Designing an antibody Fv against receptor-like protein kinase 2

The target is receptor-like protein kinase 2, from the 50 kb inversion clade, possibly a single domain of it: MAAGNVYSFGVILLELLTGKPAVTDGMELVKWVLSNPTNQDYILDFNVSRTSEAIRNHMLAILNIALVCVSTSPEARPTMKSVLEMLLNTR

The starting Fv, numbered sequentially along its heavy (H:) and light (L:) chains, with unprefixed residues belonging to the target, is: VH: QVQLQQSGPELVRPGVSVKISCKGSGYDFTDDYMHWVKQSHAESLEWIGVIYVGNGNTNYNQKFKDKATMTVDISSSTAYLELARLTSEDSAIYYCARAVNVLYNLHYWGQGTLVTVSS VL: DIVMTQTPKFLLVSAGDKVTITCKASQSVGGGVTWYQQKPGQSPKLLIYYKSLQFTGVPDRFTGSGYGTDFTFTISTVQAEDLAVYFCQQYNNGHVTFGGGTKVEIK

Structure prediction before any mutation:
Amino acid sequence: MAAGNVYSFGVILLELLTGKPAVTDGMELVKWVLSNPTNQDYILDFNVSRTSEAIRNHMLAILNIALVCVSTSPEARPTMKSVLEMLLNTR
Amino acid sequence: QVQLQQSGPELVRPGVSVKISCKGSGYDFTDDYMHWVKQSHAESLEWIGVIYVGNGNTNYNQKFKDKATMTVDISSSTAYLELARLTSEDSAIYYCARAVNVLYNLHYWGQGTLVTVSS
Amino acid sequence: DIVMTQTPKFLLVSAGDKVTITCKASQSVGGGVTWYQQKPGQSPKLLIYYKSLQFTGVPDRFTGSGYGTDFTFTISTVQAEDLAVYFCQQYNNGHVTFGGGTKVEIK
Repeated sequence: MAAGNVYSFGVILLELLTGKPAVTDGMELVKWVLSNPTNQDYILDFNVSRTSEAIRNHMLAILNIALVCVSTSPEARPTMKSVLEMLLNTR
Repeated sequence: QVQLQQSGPELVRPGVSVKISCKGSGYDFTDDYMHWVKQSHAESLEWIGVIYVGNGNTNYNQKFKDKATMTVDISSSTAYLELARLTSEDSAIYYCARAVNVLYNLHYWGQGTLVTVSS
Repeated sequence: DIVMTQTPKFLLVSAGDKVTITCKASQSVGGGVTWYQQKPGQSPKLLIYYKSLQFTGVPDRFTGSGYGTDFTFTISTVQAEDLAVYFCQQYNNGHVTFGGGTKVEIK
């Protein structure tokens, strides 16, 4: 019953990683992240400058999970079960 | 459903340029990434680069930066790969491939365009 | 560039055998490995992404695992239709590289 919510869960993960709301001034957060690879690097560089290699790797894993969840094609999105398994295995 | 239809085979002489097309259908062309991949033989895949269709931003493999130019025409839902100053080393099959996320998972592939550079 | 070392280069197997293909990355790519199948005369087809996620419609016999530098692709019970070249692919820092491919033939 939660399979249709994978995209929304991905948006929540992106909000947590970036500190940005899902929509700002008519721009969807997902579109901002996708429009320029530098925006993704900014997310990682901000967190890396303050953290250990282990924490950076966890942040990268969570970012990658979020990015698959917000795939533009629904058929390329994982199931919610797969997402939870991926989150448990980021350690 | 999702289709990437590439232009037909090219037989060209050394030193000229070729422009390969890749028309996307069955999806929203503007929010995805289009990649180009070279296959010189059965066990040799090389990534040429990616273009984000919505704004034209590109990222090239440095090996191909002086060889390849990627562009898009949003109005015709068509991506293009131009290969300059062709040599026999450029003879290959060239694929367009659509990624639906930024992890560059190449979900959908065109049928390939054979480029043959004859001497 | 991150080099993807794919082994073996060639496998000749019988239907029903387990096939195991390995890719090693020259530096960590986290879970960022994808596996493709290319049957004779066809374009590559995505089977497994983000180390272990099956793309829609991919049979359960195709699985992937790994993290960091060492990745494994498995066909649990190979079938005649699985004759193909298999490629691993990595993504890291805006760059894509492919493994050298593994040709799987069925005797």

All structures and binding effects here are computed estimates that await experimental confirmation.

With H:D31L/H:N101F/H:L103F in place, predicted binding falls. In the starting design, H:D31 in CDR-H1 grazes K31 and T72, while in CDR-H3, H:N101 hydrogen-bonds to S71 and H:L103 rests against N64 and L67. The variant cannot be placed reliably on the target. Phenylalanine cannot reproduce the asparagine's side-chain bond, but any of these replacements could be responsible.

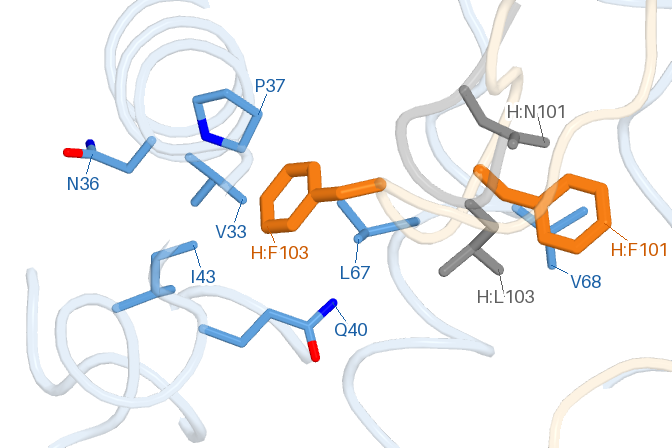
H:L103F and H:N101F near V33, L67 and V68, with old side chains gray, new ones orange and target residues blue. These views use one predicted model apiece and draw its polar contacts as dashes; the text counts only contacts that most of the models share.

H:V100S likely makes the Fv a looser binder than the current lead, still the starting design. This CDR-H3 valine lies against S71 and S73, and its backbone bonds to that of T72. Serine leaves the binding geometry uncertain, perhaps because this arrangement of the loop needs valine's nonpolar bulk.

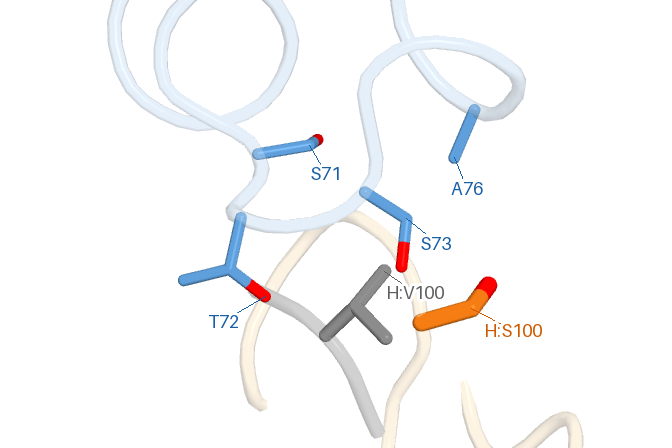
H:V100S beside S71, T72, S73 and A76.

The computed verdict on H:D32W/H:Y52W/H:H107V is reduced binding. H:D32 hydrogen-bonds to T72, H:Y52 in CDR-H2 covers L34 and S35, and H:H107 meets A76. No dependable complex emerges after the change. The tryptophans may crowd the interface, though their effects cannot be separated from the valine's.

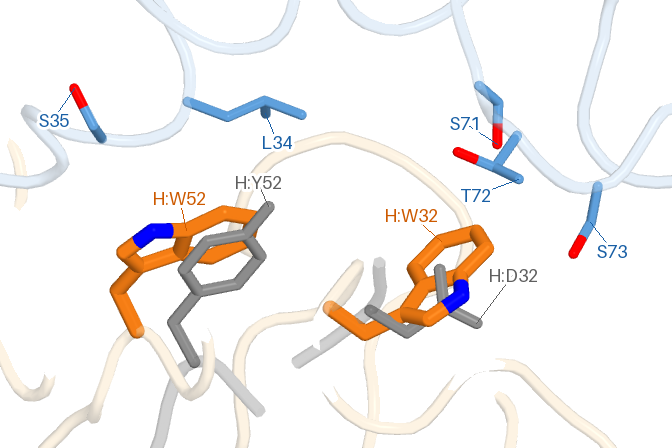
H:Y52W and H:D32W with L34, S35, S71 and T72.

With H:L103F/H:Y108K in place, modelled binding drops. The replacements enlarge the side chain facing N64 and L67 and remove the CDR-H3 tyrosine that hydrogen-bonds to E75. Lysine could in principle pair with that glutamate, but the model finds no trustworthy arrangement in which to see it.

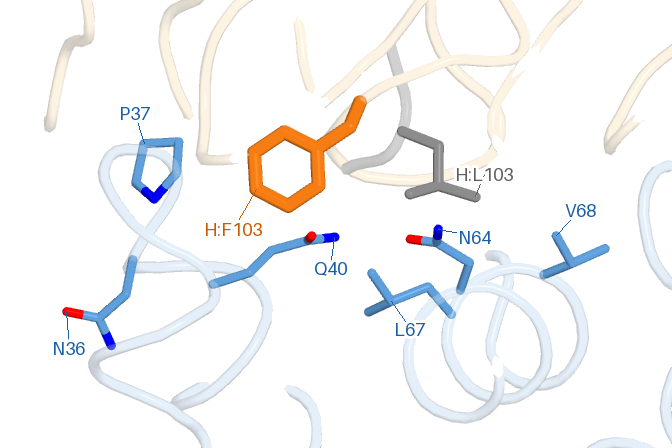
H:L103F near Q40, N64, L67 and V68.

H:D31Y is predicted to loosen the Fv's hold relative to the current lead. The aspartate only brushes K31 and T72, yet with tyrosine the complex becomes uncertain. One possibility is that a negative charge near K31 helps even without close contact.

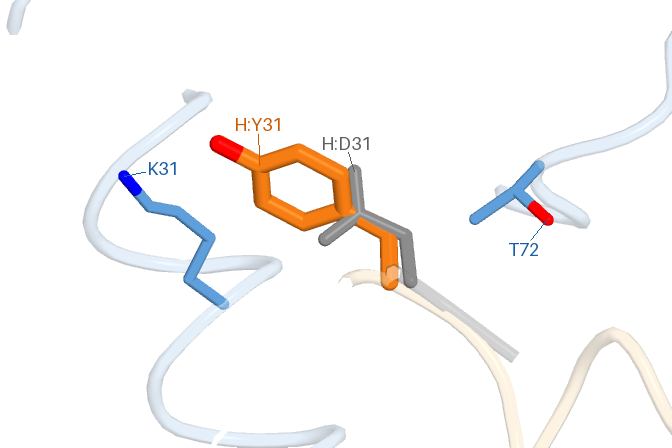
H:D31Y alongside K31 and T72.

For H:D31Q/H:Y52T, the predicted verdict is weaker binding. Glutamine removes the same charge, threonine gives up the ring covering L34 and S35, and the Fv's placement is again unclear. Every neutral replacement tried at H:31 belongs to a poorer variant, although only tyrosine is tested alone.

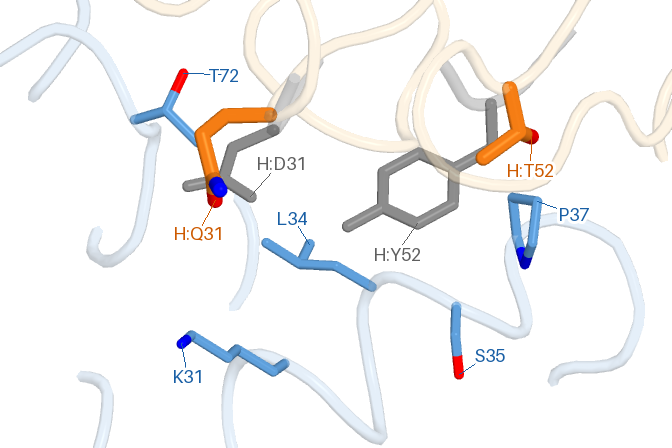
H:Y52T and H:D31Q with K31, L34, S35 and T72.

With H:V100S/H:V102G/L:K51A in place, predicted binding rises, and this variant becomes the current lead. H:S100 only skims S71 and A76. H:G102 gives up valine's contact with L34 and L67 but bonds to S71 through its backbone. L:51, in CDR-L2, has no lasting target contact before or after.

Nearby, H:N101 switches its hydrogen bond from S71 to the A76 backbone, and H:N59 gains one to the P37 backbone, while H:D32 loses T72 and H:L103 leaves N64. Glycine's flexibility may let CDR-H3 settle differently. Since H:V100S alone scores as a loss, its effect either depends on its companions or is outweighed by them.

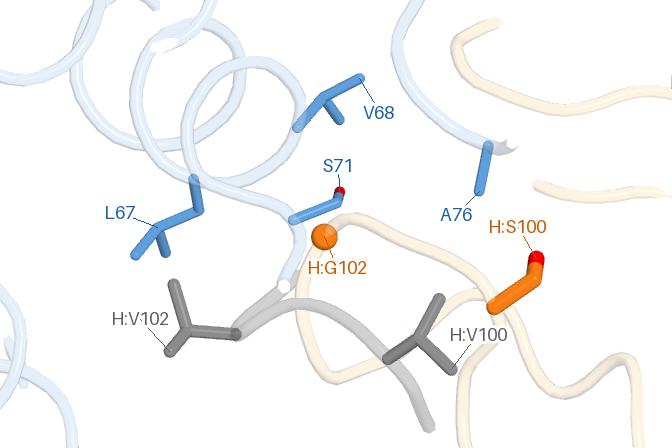
H:V102G and H:V100S near L67, V68, S71 and A76, with the old binder laid onto the new pose.

H:N101F/L:G94H likely makes the Fv a much looser binder than the new lead. H:N101 sits against V68 and A76 and bonds to the A76 backbone, while the backbone of L:G94 in CDR-L3 bonds to Q40. The variant has no well-defined position on the target, possibly because one or both rings do not fit.

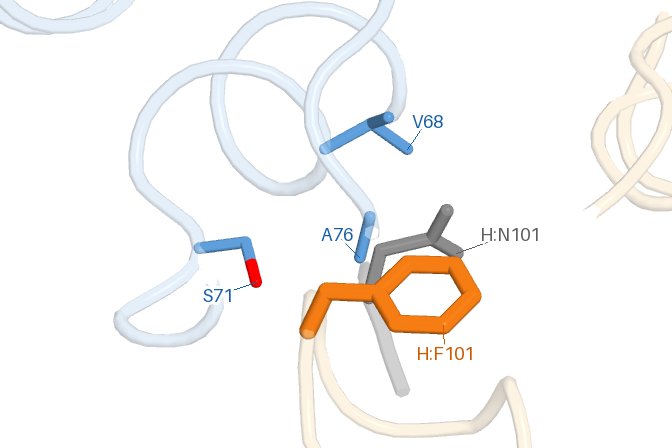
H:N101F facing V68, S71 and A76.

The computed verdict on H:N59L/L:G30Y is essentially unchanged binding, so the lead stays. Leucine in CDR-H2 keeps contact with T38 but loses asparagine's hydrogen bond and contact with P37. Tyrosine in CDR-L1, where glycine made no steady contact, reaches N57, H58 and A61 and bonds to the H58 backbone. Framework residue L:Y67 trades R91 for N89 and T90, and L:N93 loses its bond to Q40. Gains and losses may simply cancel.

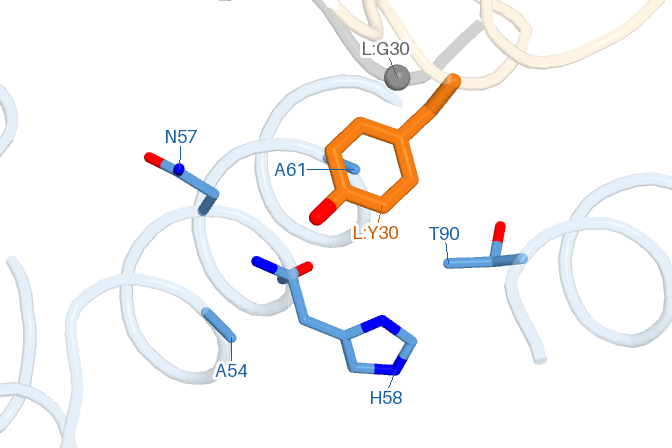
L:G30Y beside N57, H58 and A61.

With H:L103M/H:Y104R in place, predicted binding falls sharply. In the lead, H:L103 nestles against L34 and L67, and H:Y104 lightly meets Q40. The new contacts cannot be read with confidence. A more flexible chain on that hydrophobic patch, or a new charge next to it, could unsettle CDR-H3.

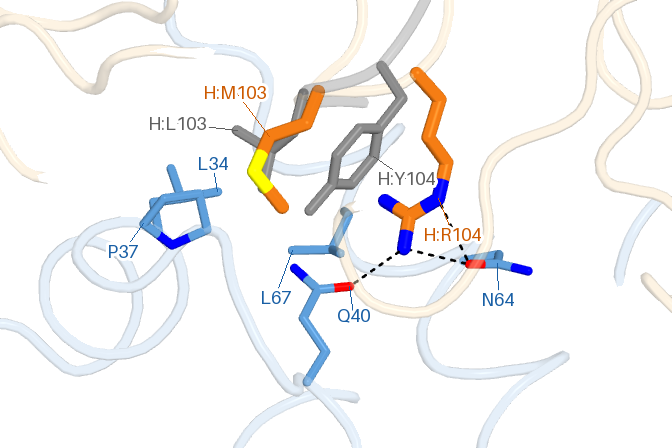
H:Y104R and H:L103M near L34, Q40 and L67.

L:G32I/L:N93R likely makes the Fv a tighter binder, and both replacements enter the current lead. Isoleucine in CDR-L1 reaches N64, which glycine did not engage. In CDR-L3, asparagine's bonds to the Q40 and D41 backbones give way to arginine's salt bridges with D41 and E53, a hydrogen bond to N57 and contact with L60. A long, positive side chain plausibly suits these acidic residues despite the like charge of nearby R56. The pair shares the credit, and comes out ahead even though H:G102 loses S71, L:Y91 loses N64 and L:G94 loses Q40.

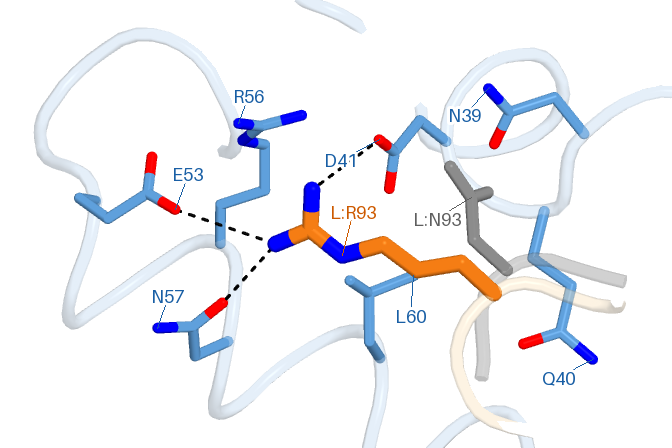
L:N93R among D41, E53, R56, N57 and L60.

The predicted verdict on L:N92S is greatly reduced binding. Neither residue holds a steady contact with the target, but neighboring L:R93 loses its salt bridge to D41 and its contact with L60. The asparagine may therefore support the CDR-L3 shape that aims the arginine.

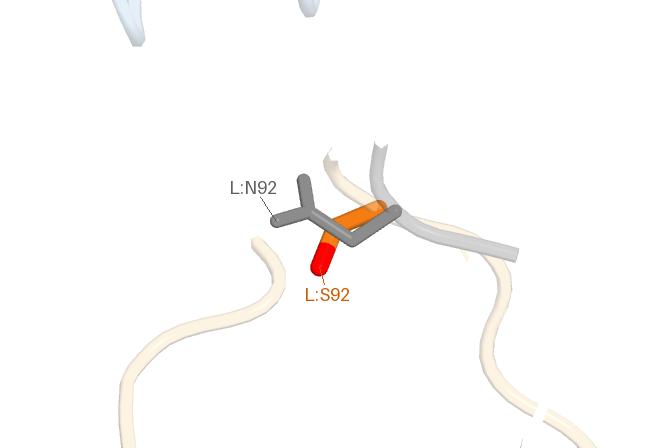
L:N92S, with no target residue close enough to draw.

With H:S100Y/H:Y104R in place, modelled binding drops steeply. The outgoing residues make only glancing contacts, H:S100 with S71 and A76, and H:Y104 with P37 and Q40. The variant yields no reliable complex, a reminder that light contact need not mean spare room. Both variants carrying H:Y104R fare badly, but neither isolates it.

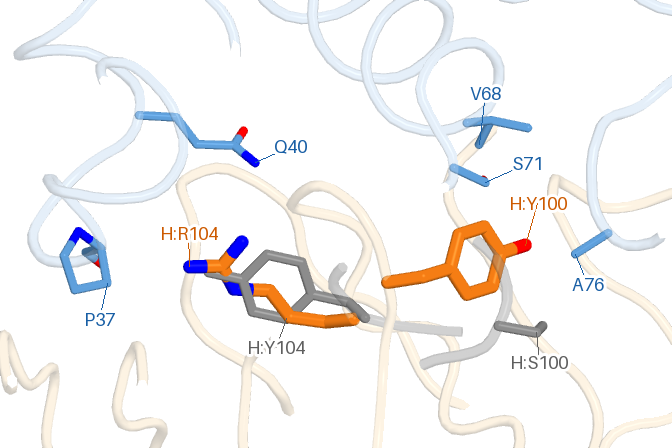
H:S100Y and H:Y104R near P37, Q40, S71 and A76, with the variant laid onto the earlier design's pose.

H:N57D/H:L103I is expected to make the Fv far looser than the current lead. H:N57 in CDR-H2 bonds to the S35 backbone and lies against P37, whereas aspartate merely grazes S35, perhaps because it cannot donate a hydrogen bond to a carbonyl. Isoleucine, branching closer to the backbone than leucine, keeps L34 but loses L67. H:N59 also lets go of P37, so both loops lose contacts.

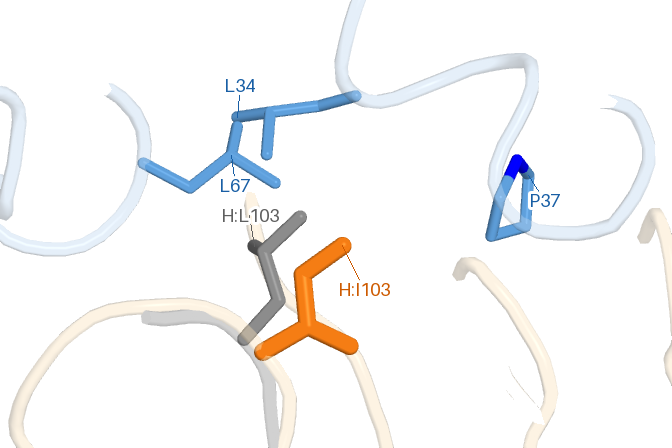
H:L103I with L34, P37 and L67.

The computed verdict on H:V53P is greatly improved binding, making this variant the current lead. Neither valine nor proline at this CDR-H2 position steadily touches the target. In adjacent CDR-H1, however, the H:T30 backbone gains a hydrogen bond to K31 and H:D31 settles against T72, while H:N101 in CDR-H3 eases off A76. Proline restricts the backbone, so it may help by shaping the loops around it.

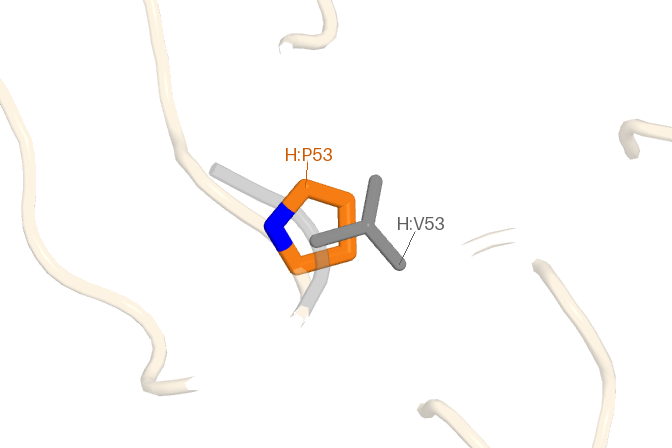
H:V53P, with no target residue near enough to show.

With L:Y50V in place, predicted binding falls a long way. The CDR-L2 tyrosine spans I65 and M86, while valine reaches only M86. L:Y67 also loses its hold on R91, and H:T30 its bond to K31. The ring probably helps seat the whole Fv on this hydrophobic surface.

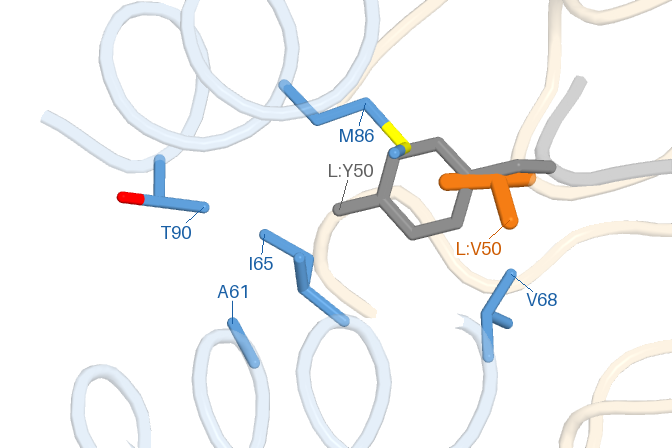
L:Y50V near I65, V68 and M86.

The best design overall carries H:V53P/H:V100S/H:V102G/L:G32I/L:K51A/L:N93R. It has a confidently modelled interface and is predicted to bind far better than the start: VH: QVQLQQSGPELVRPGVSVKISCKGSGYDFTDDYMHWVKQSHAESLEWIGVIYPGNGNTNYNQKFKDKATMTVDISSSTAYLELARLTSEDSAIYYCARASNGLYNLHYWGQGTLVTVSS VL: DIVMTQTPKFLLVSAGDKVTITCKASQSVGGIVTWYQQKPGQSPKLLIYYASLQFTGVPDRFTGSGYGTDFTFTISTVQAEDLAVYFCQQYNRGHVTFGGGTKVEIK

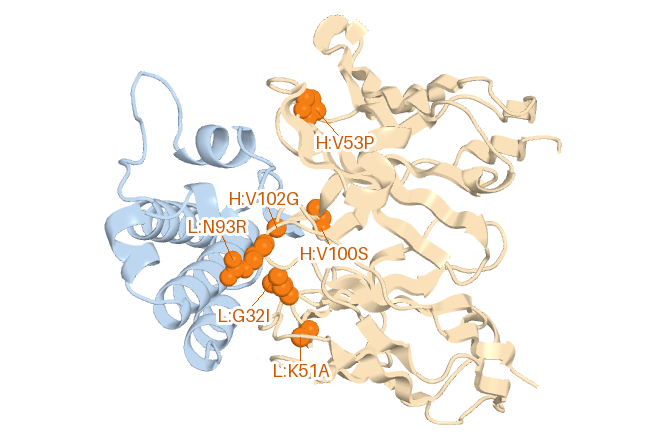
The final complex, with the target pale blue, the binder pale orange and side chains that differ from the start as orange spheres.

Against this target, the predictions favor nonpolar cover for its hydrophobic helical surfaces: leucine at H:103 for L34 and L67, and an aromatic ring at L:50 for I65 and M86, with L:I32 nearby against N64. Exposed backbone is met by hydrogen-bonding side chains, with H:Y33 at L34, H:N55 and H:N57 at S35, H:N59 at P37, H:N101 at A76, L:T56 at E75 and L:Y67 at R91. Charges are complementary, with L:R93 bridging D41 and E53, and H:D31 pairing with K31.

The predictions also favor residues that appear to shape the loops: proline at H:53, asparagine at L:92, and small residues at H:100 and H:102, introduced together with L:A51, whose backbones bond to S71 and L67. They argue against shrinking L:Y50, changing L:N92 to serine or putting tyrosine at H:31. On evidence from combined replacements only, they also discourage bulky rings at H:100, H:101 and H:103, arginine at H:104 and aspartate at H:57.